Target, a bacterial DUF4258 domain-containing protein: MGEFEFSRHAFKRAVERNISEIEIRAAGAHARIIEDYPDDKYSPSCLLLGFTEQRRPLHLQVSCADSALVKIITLYEPDSNKWIDSSRRR

Starting binder, a nanobody (VHH): DVQLVESGGGLVQPGGSLRLSCAASGRISSNYAMGWFRQAPGKEREFVVAIGLFGIRRDAVSLEGRFTISRDNAKNTVYLQINSLRPEDTAVYYCASGRSPSLRGLKNADAMDYWGQGTLVTVSS

Co-folded model of the target and the binder:
């Protein structure tokens, strides 16, 4: 997909966390916004929840300023000790 | 220009389900956001759910996941699946579309450029 922008930092984080490009593309294709961070330090951001084809949940933190371009800032698999259904904070 | 036509409204029993459709015509592309708002009698219009760029969705937290949007790009149509209907869901449901709103703007009526005429959903009490 050419619609998501992946920074070098985001790819480094994906490697560190064993998240493949295929998994990222699958999770992003039908992702849902679950939190807003309007006061994020450098720019407003949003937290997306998506699922890989194998139903692995991923959180994608993305820039959500007023751009049509979606830039992935960071990503991780949500910790079930901190999240209910991967979408609501405990 | 873009025209939006809602369908699927009607009378339903509490606990039931309903699927609304919104067909878009005219010059519309996959980078348009599409979504649903509703207005109950005597109340202000409120956001329900939207789908934007890349299929990214936003839904109103107060509706507890009972409202699901899906999109068929081949038909330029979005659907609203409403489950576990309650009498307070009685409203006119409006389809809306906006040219490339931000992800934060998906819930804002002011970000929408085109509106349908609305379809009435009545949940008996």

The site centres on the target's hydrophobic strand residues Phe4, Ile33, Leu48 and Val70, with Arg32, Asp36 and the Cys64 to Ala68 loop nearby. The binder's CDR2 covers the hydrophobic patch and pairs its backbone with target Ala31 and Ile33, while CDR3 reaches the loop and target Asp36. Numbering is sequential along each chain, not by an antibody scheme.

All structures and changes in binding here come from computation, not experiment. Each binder mutant is built on and compared with the reference, the best design so far.

The first mutant changes leucine 53 to tryptophan, isoleucine 56 to leucine and arginine 57 to methionine. Leu53 touches target Ala68, Ile56 sits in the hydrophobic patch, and Arg57 provides the backbone pairing. It ranks far worse. No reliable binding mode emerges, and the cause cannot be assigned to one mutation.

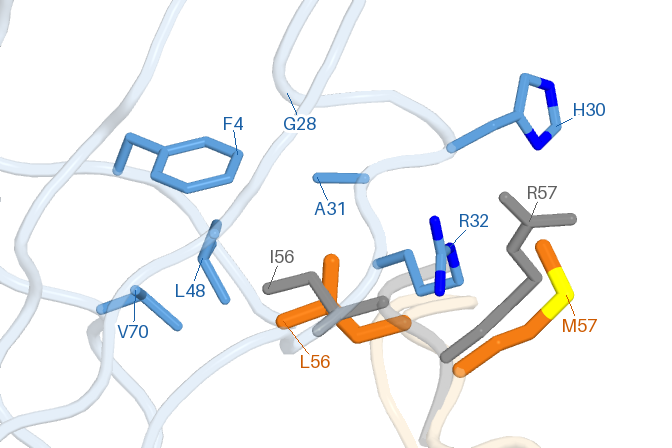
Isoleucine 56 to leucine and arginine 57 to methionine near target Phe4 and Arg32, with old side chains gray, new ones orange and target residues blue. Throughout, dashed lines are the polar contacts of just the one model drawn; a bond that most other predictions lack is treated as absent in the text.

Arginine 57 to asparagine comes with leucine 103 to methionine. The old side chains lie against target Arg32 and Cys64, respectively. The pair is predicted to be strongly deleterious. The binder cannot be placed with confidence, so removing the positive charge beside target Arg32 is apparently not enough.

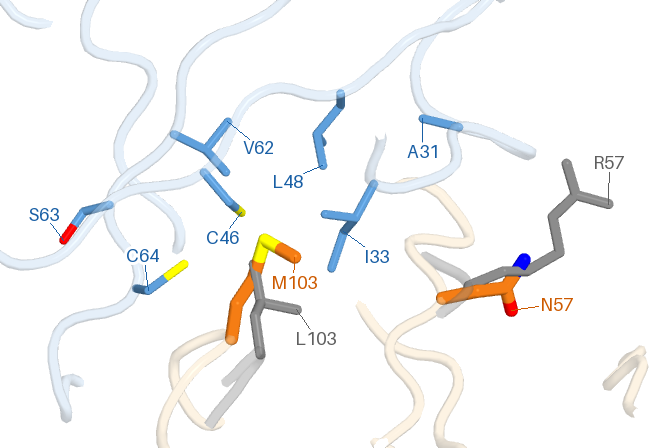
Arginine 57 to asparagine and leucine 103 to methionine, with target Ile33 and Cys64.

Phenylalanine 54 to leucine is paired with glycine 55 to arginine. Phe54 rests on target Glu3, Phe4 and Val70, while Gly55 grazes target residues 29 to 31. This mutant is far inferior by the score. Its placement is uncertain; arginine may need more room than position 55 offers.

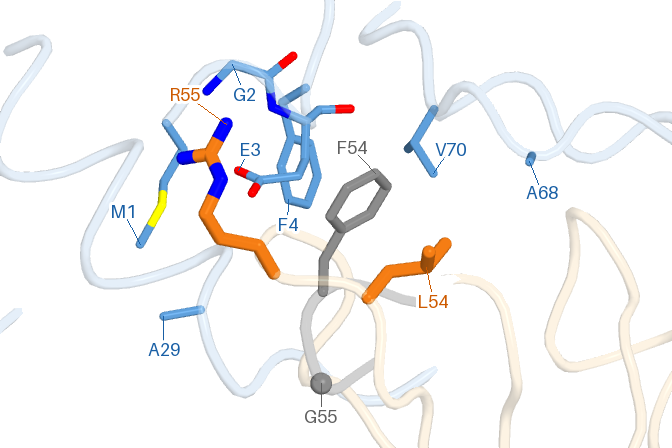
Phenylalanine 54 to leucine and glycine 55 to arginine, overlaid on the reference pose near target Phe4 and Ala29.

Arginine 57 to proline and arginine 58 to isoleucine alter the paired backbone and its neighbour, which touches target Ile33 and forms a salt bridge with Asp36. The result ranks far worse, without a dependable pose. Proline lacks a backbone NH and isoleucine cannot form a salt bridge, so either could be responsible.

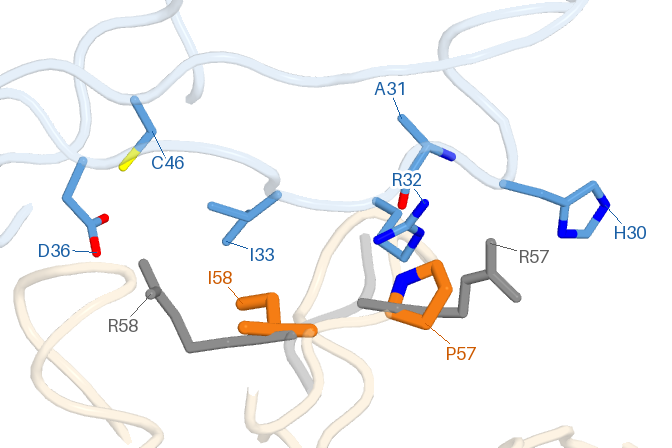
Arginine 57 to proline and arginine 58 to isoleucine, overlaid on the reference pose near target Ile33 and Asp36.

Phenylalanine 54 to leucine returns with arginine 57 to threonine and arginine 104 to leucine. Phe54 lies by target Phe4, Arg57 by target Arg32, and Arg104 against target Pro38, Pro44 and Cys64. The mutant ranks far better and becomes the reference. Leu54 keeps the old contacts and adds target Gly2, Thr57 preserves the backbone pairing, and Leu104 retains target Cys64. Threonine suits strands and removes a likely charge repulsion, though its share of the gain is not isolated.

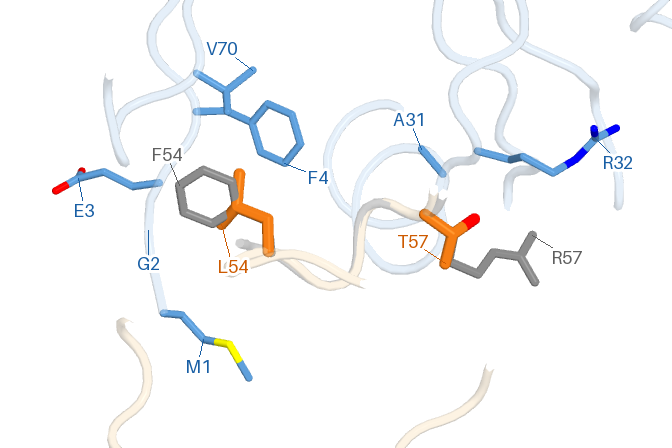
Phenylalanine 54 to leucine and arginine 57 to threonine, with target Gly2, Phe4 and Arg32.

In CDR3, serine 102 to leucine accompanies leucine 106 to methionine. Ser102 meets target Ala65 and Asp66, and Leu106 just reaches target Ile33. The mutations are predicted to be deleterious. Leu102 contacts target Cys64 and Val70 instead, while Ile56 loses target Phe4 and Leu103 loses target Cys64, suggesting that the larger side chain disturbs existing packing.

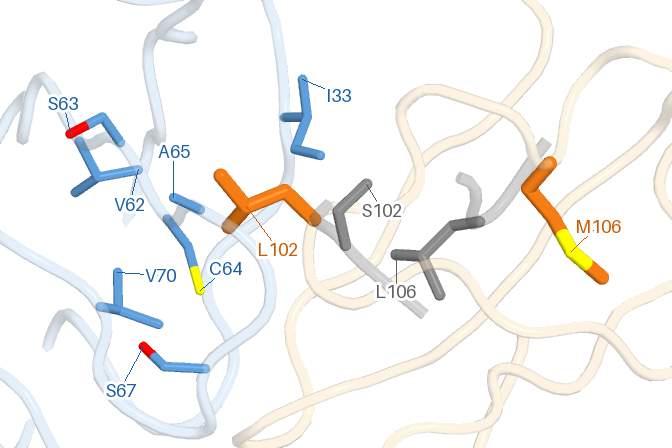
Serine 102 to leucine and leucine 106 to methionine, with target Ile33, Cys64 and Val70.

Leucine 54 to phenylalanine and threonine 57 to lysine revisit the contact with the target's N-terminal residues and the backbone pairing. By the score, this mutant is far inferior. The pairing survives, but Phe54 gives up target Glu3 and Phe4 and picks up Ala68. A poorer fit of the ring, renewed positive charge near target Arg32, or both may explain it.

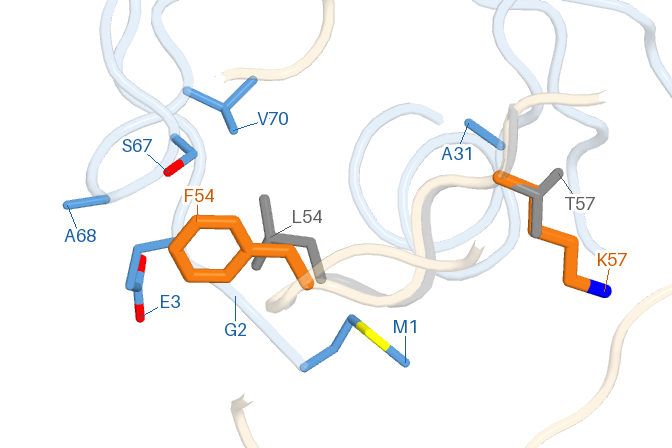
Leucine 54 to phenylalanine and threonine 57 to lysine, with target Gly2, Ala31 and Ala68.

Another mutant combines asparagine 31 to serine, leucine 54 to asparagine and arginine 99 to lysine. Only Leu54 has steady contacts, with target Gly2, Glu3, Phe4 and Val70. It ranks far worse. No convincing complex forms, plausibly because a polar amide replaces hydrophobic packing.

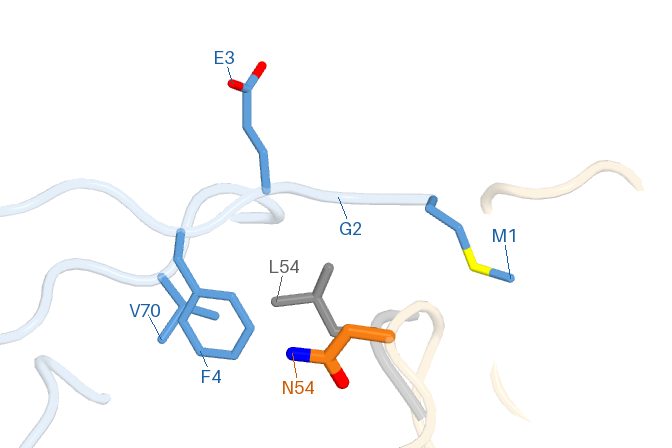
Leucine 54 to asparagine, overlaid on the reference pose near target Phe4 and Val70.

Arginine 58 to isoleucine, leucine 104 to histidine and leucine 106 to isoleucine affect the salt bridge to target Asp36, packing against target Cys64 and a glancing contact with target Ile33. The set is predicted to be highly deleterious. The pose is unresolved, but the missing salt bridge is again a candidate.

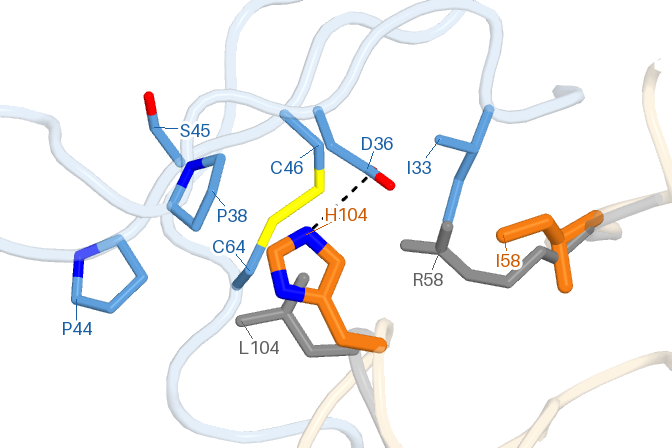
Arginine 58 to isoleucine and leucine 104 to histidine, with target Asp36 and Cys64.

Glycine 55 to leucine is combined with isoleucine 56 to tyrosine. Gly55 only skims the surface, whereas Ile56 nestles among target Phe4, Ala31, Ile33, Leu48 and Val70. The mutant ranks far worse and has no trustworthy placement. Added bulk at either position may keep CDR2 from seating.

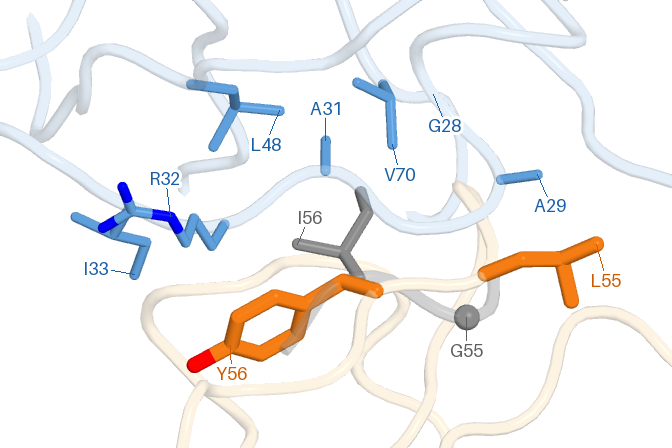
Glycine 55 to leucine and isoleucine 56 to tyrosine, with target Ala29, Ile33 and Leu48.

Leucine 53 to isoleucine, leucine 54 to tyrosine and aspartate 59 to valine come together. The leucines touch target Ala68 and the Phe4 region, and Asp59 forms a salt bridge with target Arg32. The design is much inferior by the score. Without a reliable structure, the ring at 54 and the lost charge pair are only possible causes.

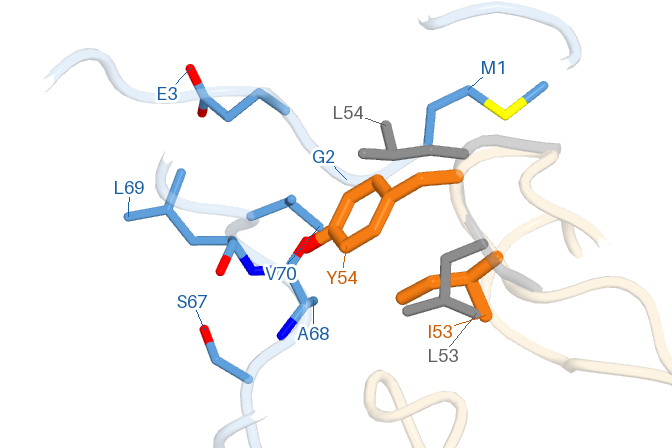
Leucine 53 to isoleucine and leucine 54 to tyrosine, overlaid on the reference pose near target Ala68 and Val70.

Serine 30 to threonine and glycine 55 to asparagine change residues that lightly brush target Met1 and target residues 29 to 31. This pair is predicted to be beneficial and is carried forward. Thr30 makes no steady contact and Asn55 remains marginal, so the contacts do not explain the gain.

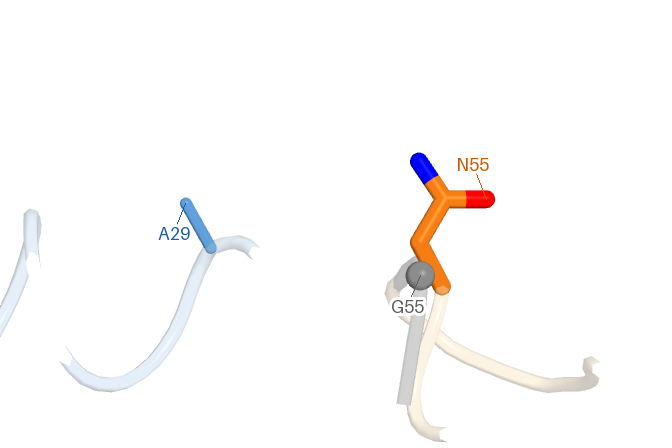
Glycine 55 to asparagine beside target Ala29.

Serine 102 to asparagine comes with glycine 105 to leucine. Ser102 touches target Ala65, while Gly105 has no lasting contact. Superior by the score, the mutant becomes the reference. Asn102 adds a hydrogen bond to target Asp66, and Leu105 makes no steady contact. Binder Tyr32 and Pro101 also engage that target loop, perhaps outweighing the loosening of Leu103 from target Cys64 and Ile56 from target Val70.

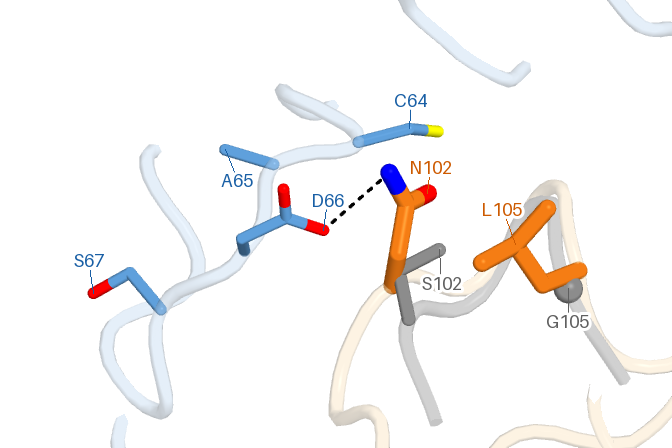
Serine 102 to asparagine and glycine 105 to leucine, with target Ala65 and Asp66.

Leucine 53 to arginine, isoleucine 56 to serine and arginine 58 to isoleucine replace residues touching target Ala68 and Val70, the hydrophobic patch, and target Asp36. The mutant ranks far worse. No clear pose is found, probably because two packing residues turn polar while a salt bridge disappears.

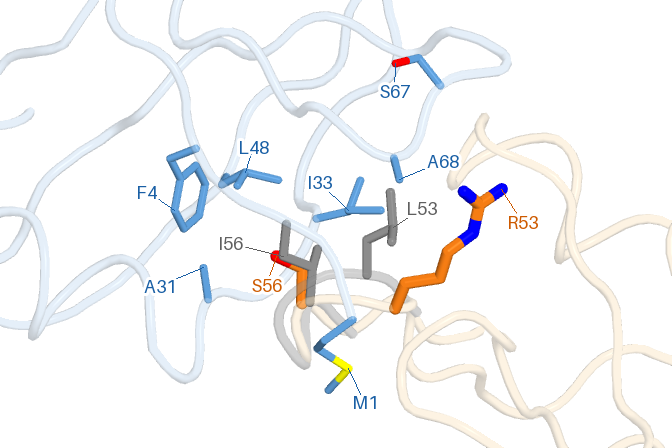
Leucine 53 to arginine and isoleucine 56 to serine, overlaid on the reference pose near target Ile33 and Ala68.

Leucine 53 to tyrosine is paired with proline 101 to methionine. Leu53 lies against target Ala68 and Val70, and Pro101 against target Asp66 and Ser67. The predicted effect is deleterious. Tyr53 hydrogen-bonds to the backbone of target Gly2 and Ala68, and Met101 makes a backbone hydrogen bond to target Asp66. However, Tyr32 leaves target Ala68 and Asn102 loses its hydrogen bond, which may cost more.

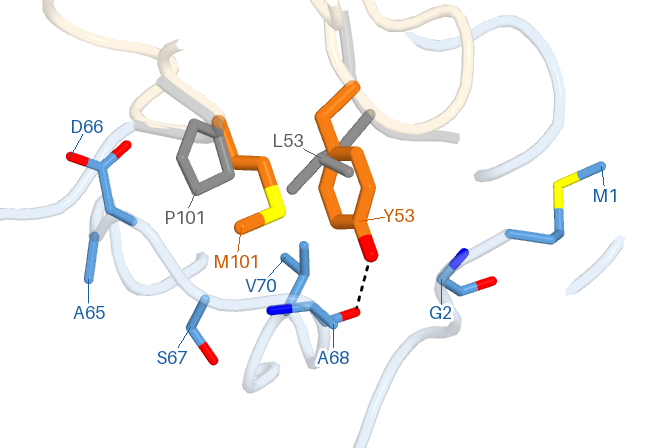
Leucine 53 to tyrosine and proline 101 to methionine, with target Gly2, Asp66 and Ala68.

Leucine 53 to phenylalanine and leucine 54 to histidine put rings at two positions touching target Val70. This ranks far worse. The binder shifts: Phe53 has no steady contact, His54 only grazes target Lys41, and Ile56 loses target Phe4. The rings seem to fit less well than the leucines.

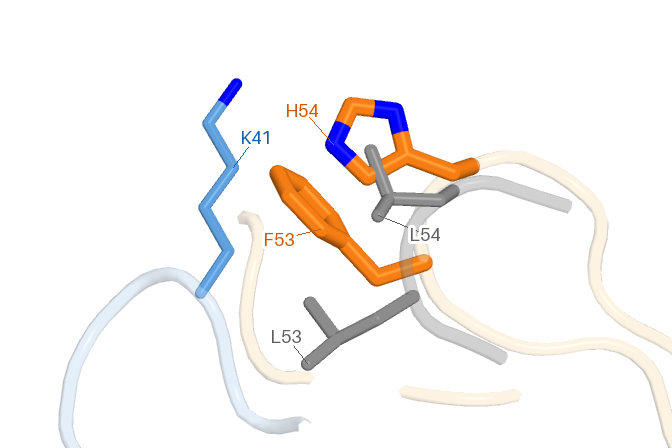
Leucine 53 to phenylalanine and leucine 54 to histidine, with target Lys41 and the old binder overlaid on the new pose.

Asparagine 102 to phenylalanine accompanies leucine 104 to lysine. Asn102 bonds to target Asp66, and Leu104 now contacts target Asp36, Pro38, Pro44, Cys46 and Cys64. The pair is predicted to be strongly deleterious, leaving the pose in doubt. Losing the hydrogen bond and placing charge on a mostly nonpolar surface could both contribute.

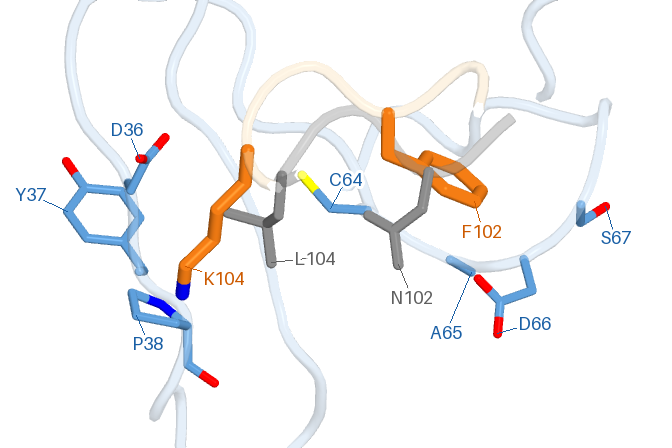
Asparagine 102 to phenylalanine and leucine 104 to lysine, overlaid on the reference pose near target Pro38 and Asp66.

Asparagine 55 to aspartate and leucine 103 to isoleucine alter faint contacts around target Ala29 and Cys64, respectively. The mutant is predicted to be about neutral, and the reference stays. Asp55 and the Leu54 backbone hydrogen-bond to target His30, and Ile103 meets target Ile33 and Cys64. These gains may be offset by contacts lost at binder Tyr32, Asn102 and Leu104.

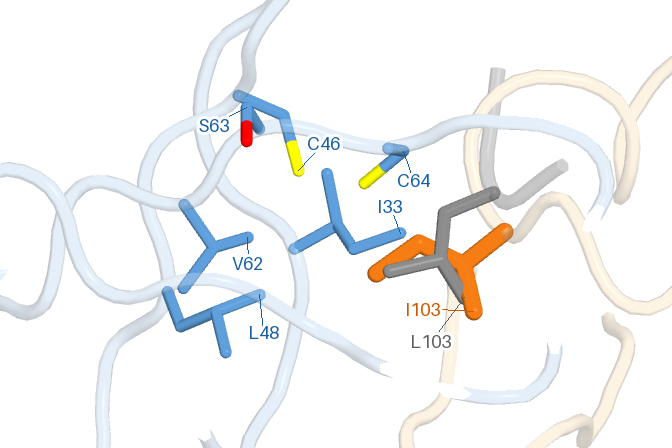
Leucine 103 to isoleucine, with target Ile33 and Cys64.

The best design overall ranks far better than the start and has a confidently modelled interface. It carries Thr30, Leu54, Asn55, Thr57, Asn102, Leu104 and Leu105.

Final sequence: DVQLVESGGGLVQPGGSLRLSCAASGRISTNYAMGWFRQAPGKEREFVVAIGLLNITRDAVSLEGRFTISRDNAKNTVYLQINSLRPEDTAVYYCASGRSPNLLLLKNADAMDYWGQGTLVTVSS

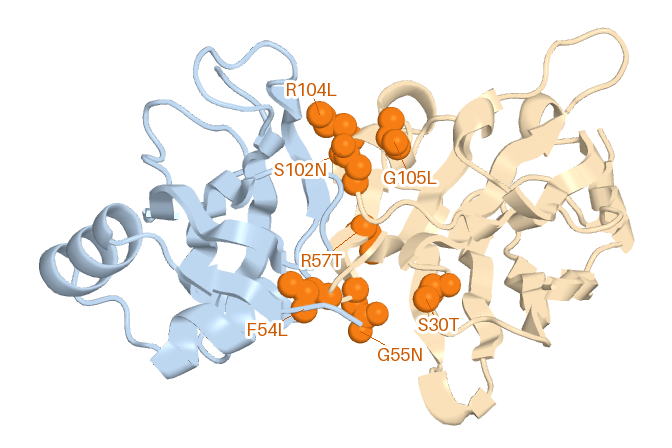
The final complex, with the target pale blue, the binder pale orange and side chains that differ from the start as orange spheres.

The predictions favor an aliphatic CDR2 face, with Leu53, Leu54 and Ile56 covering the target's patch around Phe4, Ile33 and Val70. Beside it, they favor uncharged threonine at 57 for the backbone pairing, and asparagine or aspartate at 55. Charges should complement the target, with binder Arg58 and Lys107 facing target Asp36 and binder Asp59 facing target Arg32. In CDR3, they favor Pro101 against the target loop, a small hydrogen-bonding side chain at 102 for target Asp66, and leucine at 104 near target Cys64.

The predictions disfavor designs with rings or polar replacements at binder positions 53, 54 and 56, bulky residues at 55 or 102, positive charge or proline at 57, or lost salt bridges. Because every mutant changes several residues, these preferences are inferences from combinations. New contacts alone do not ensure better predicted binding, especially when existing ones are lost.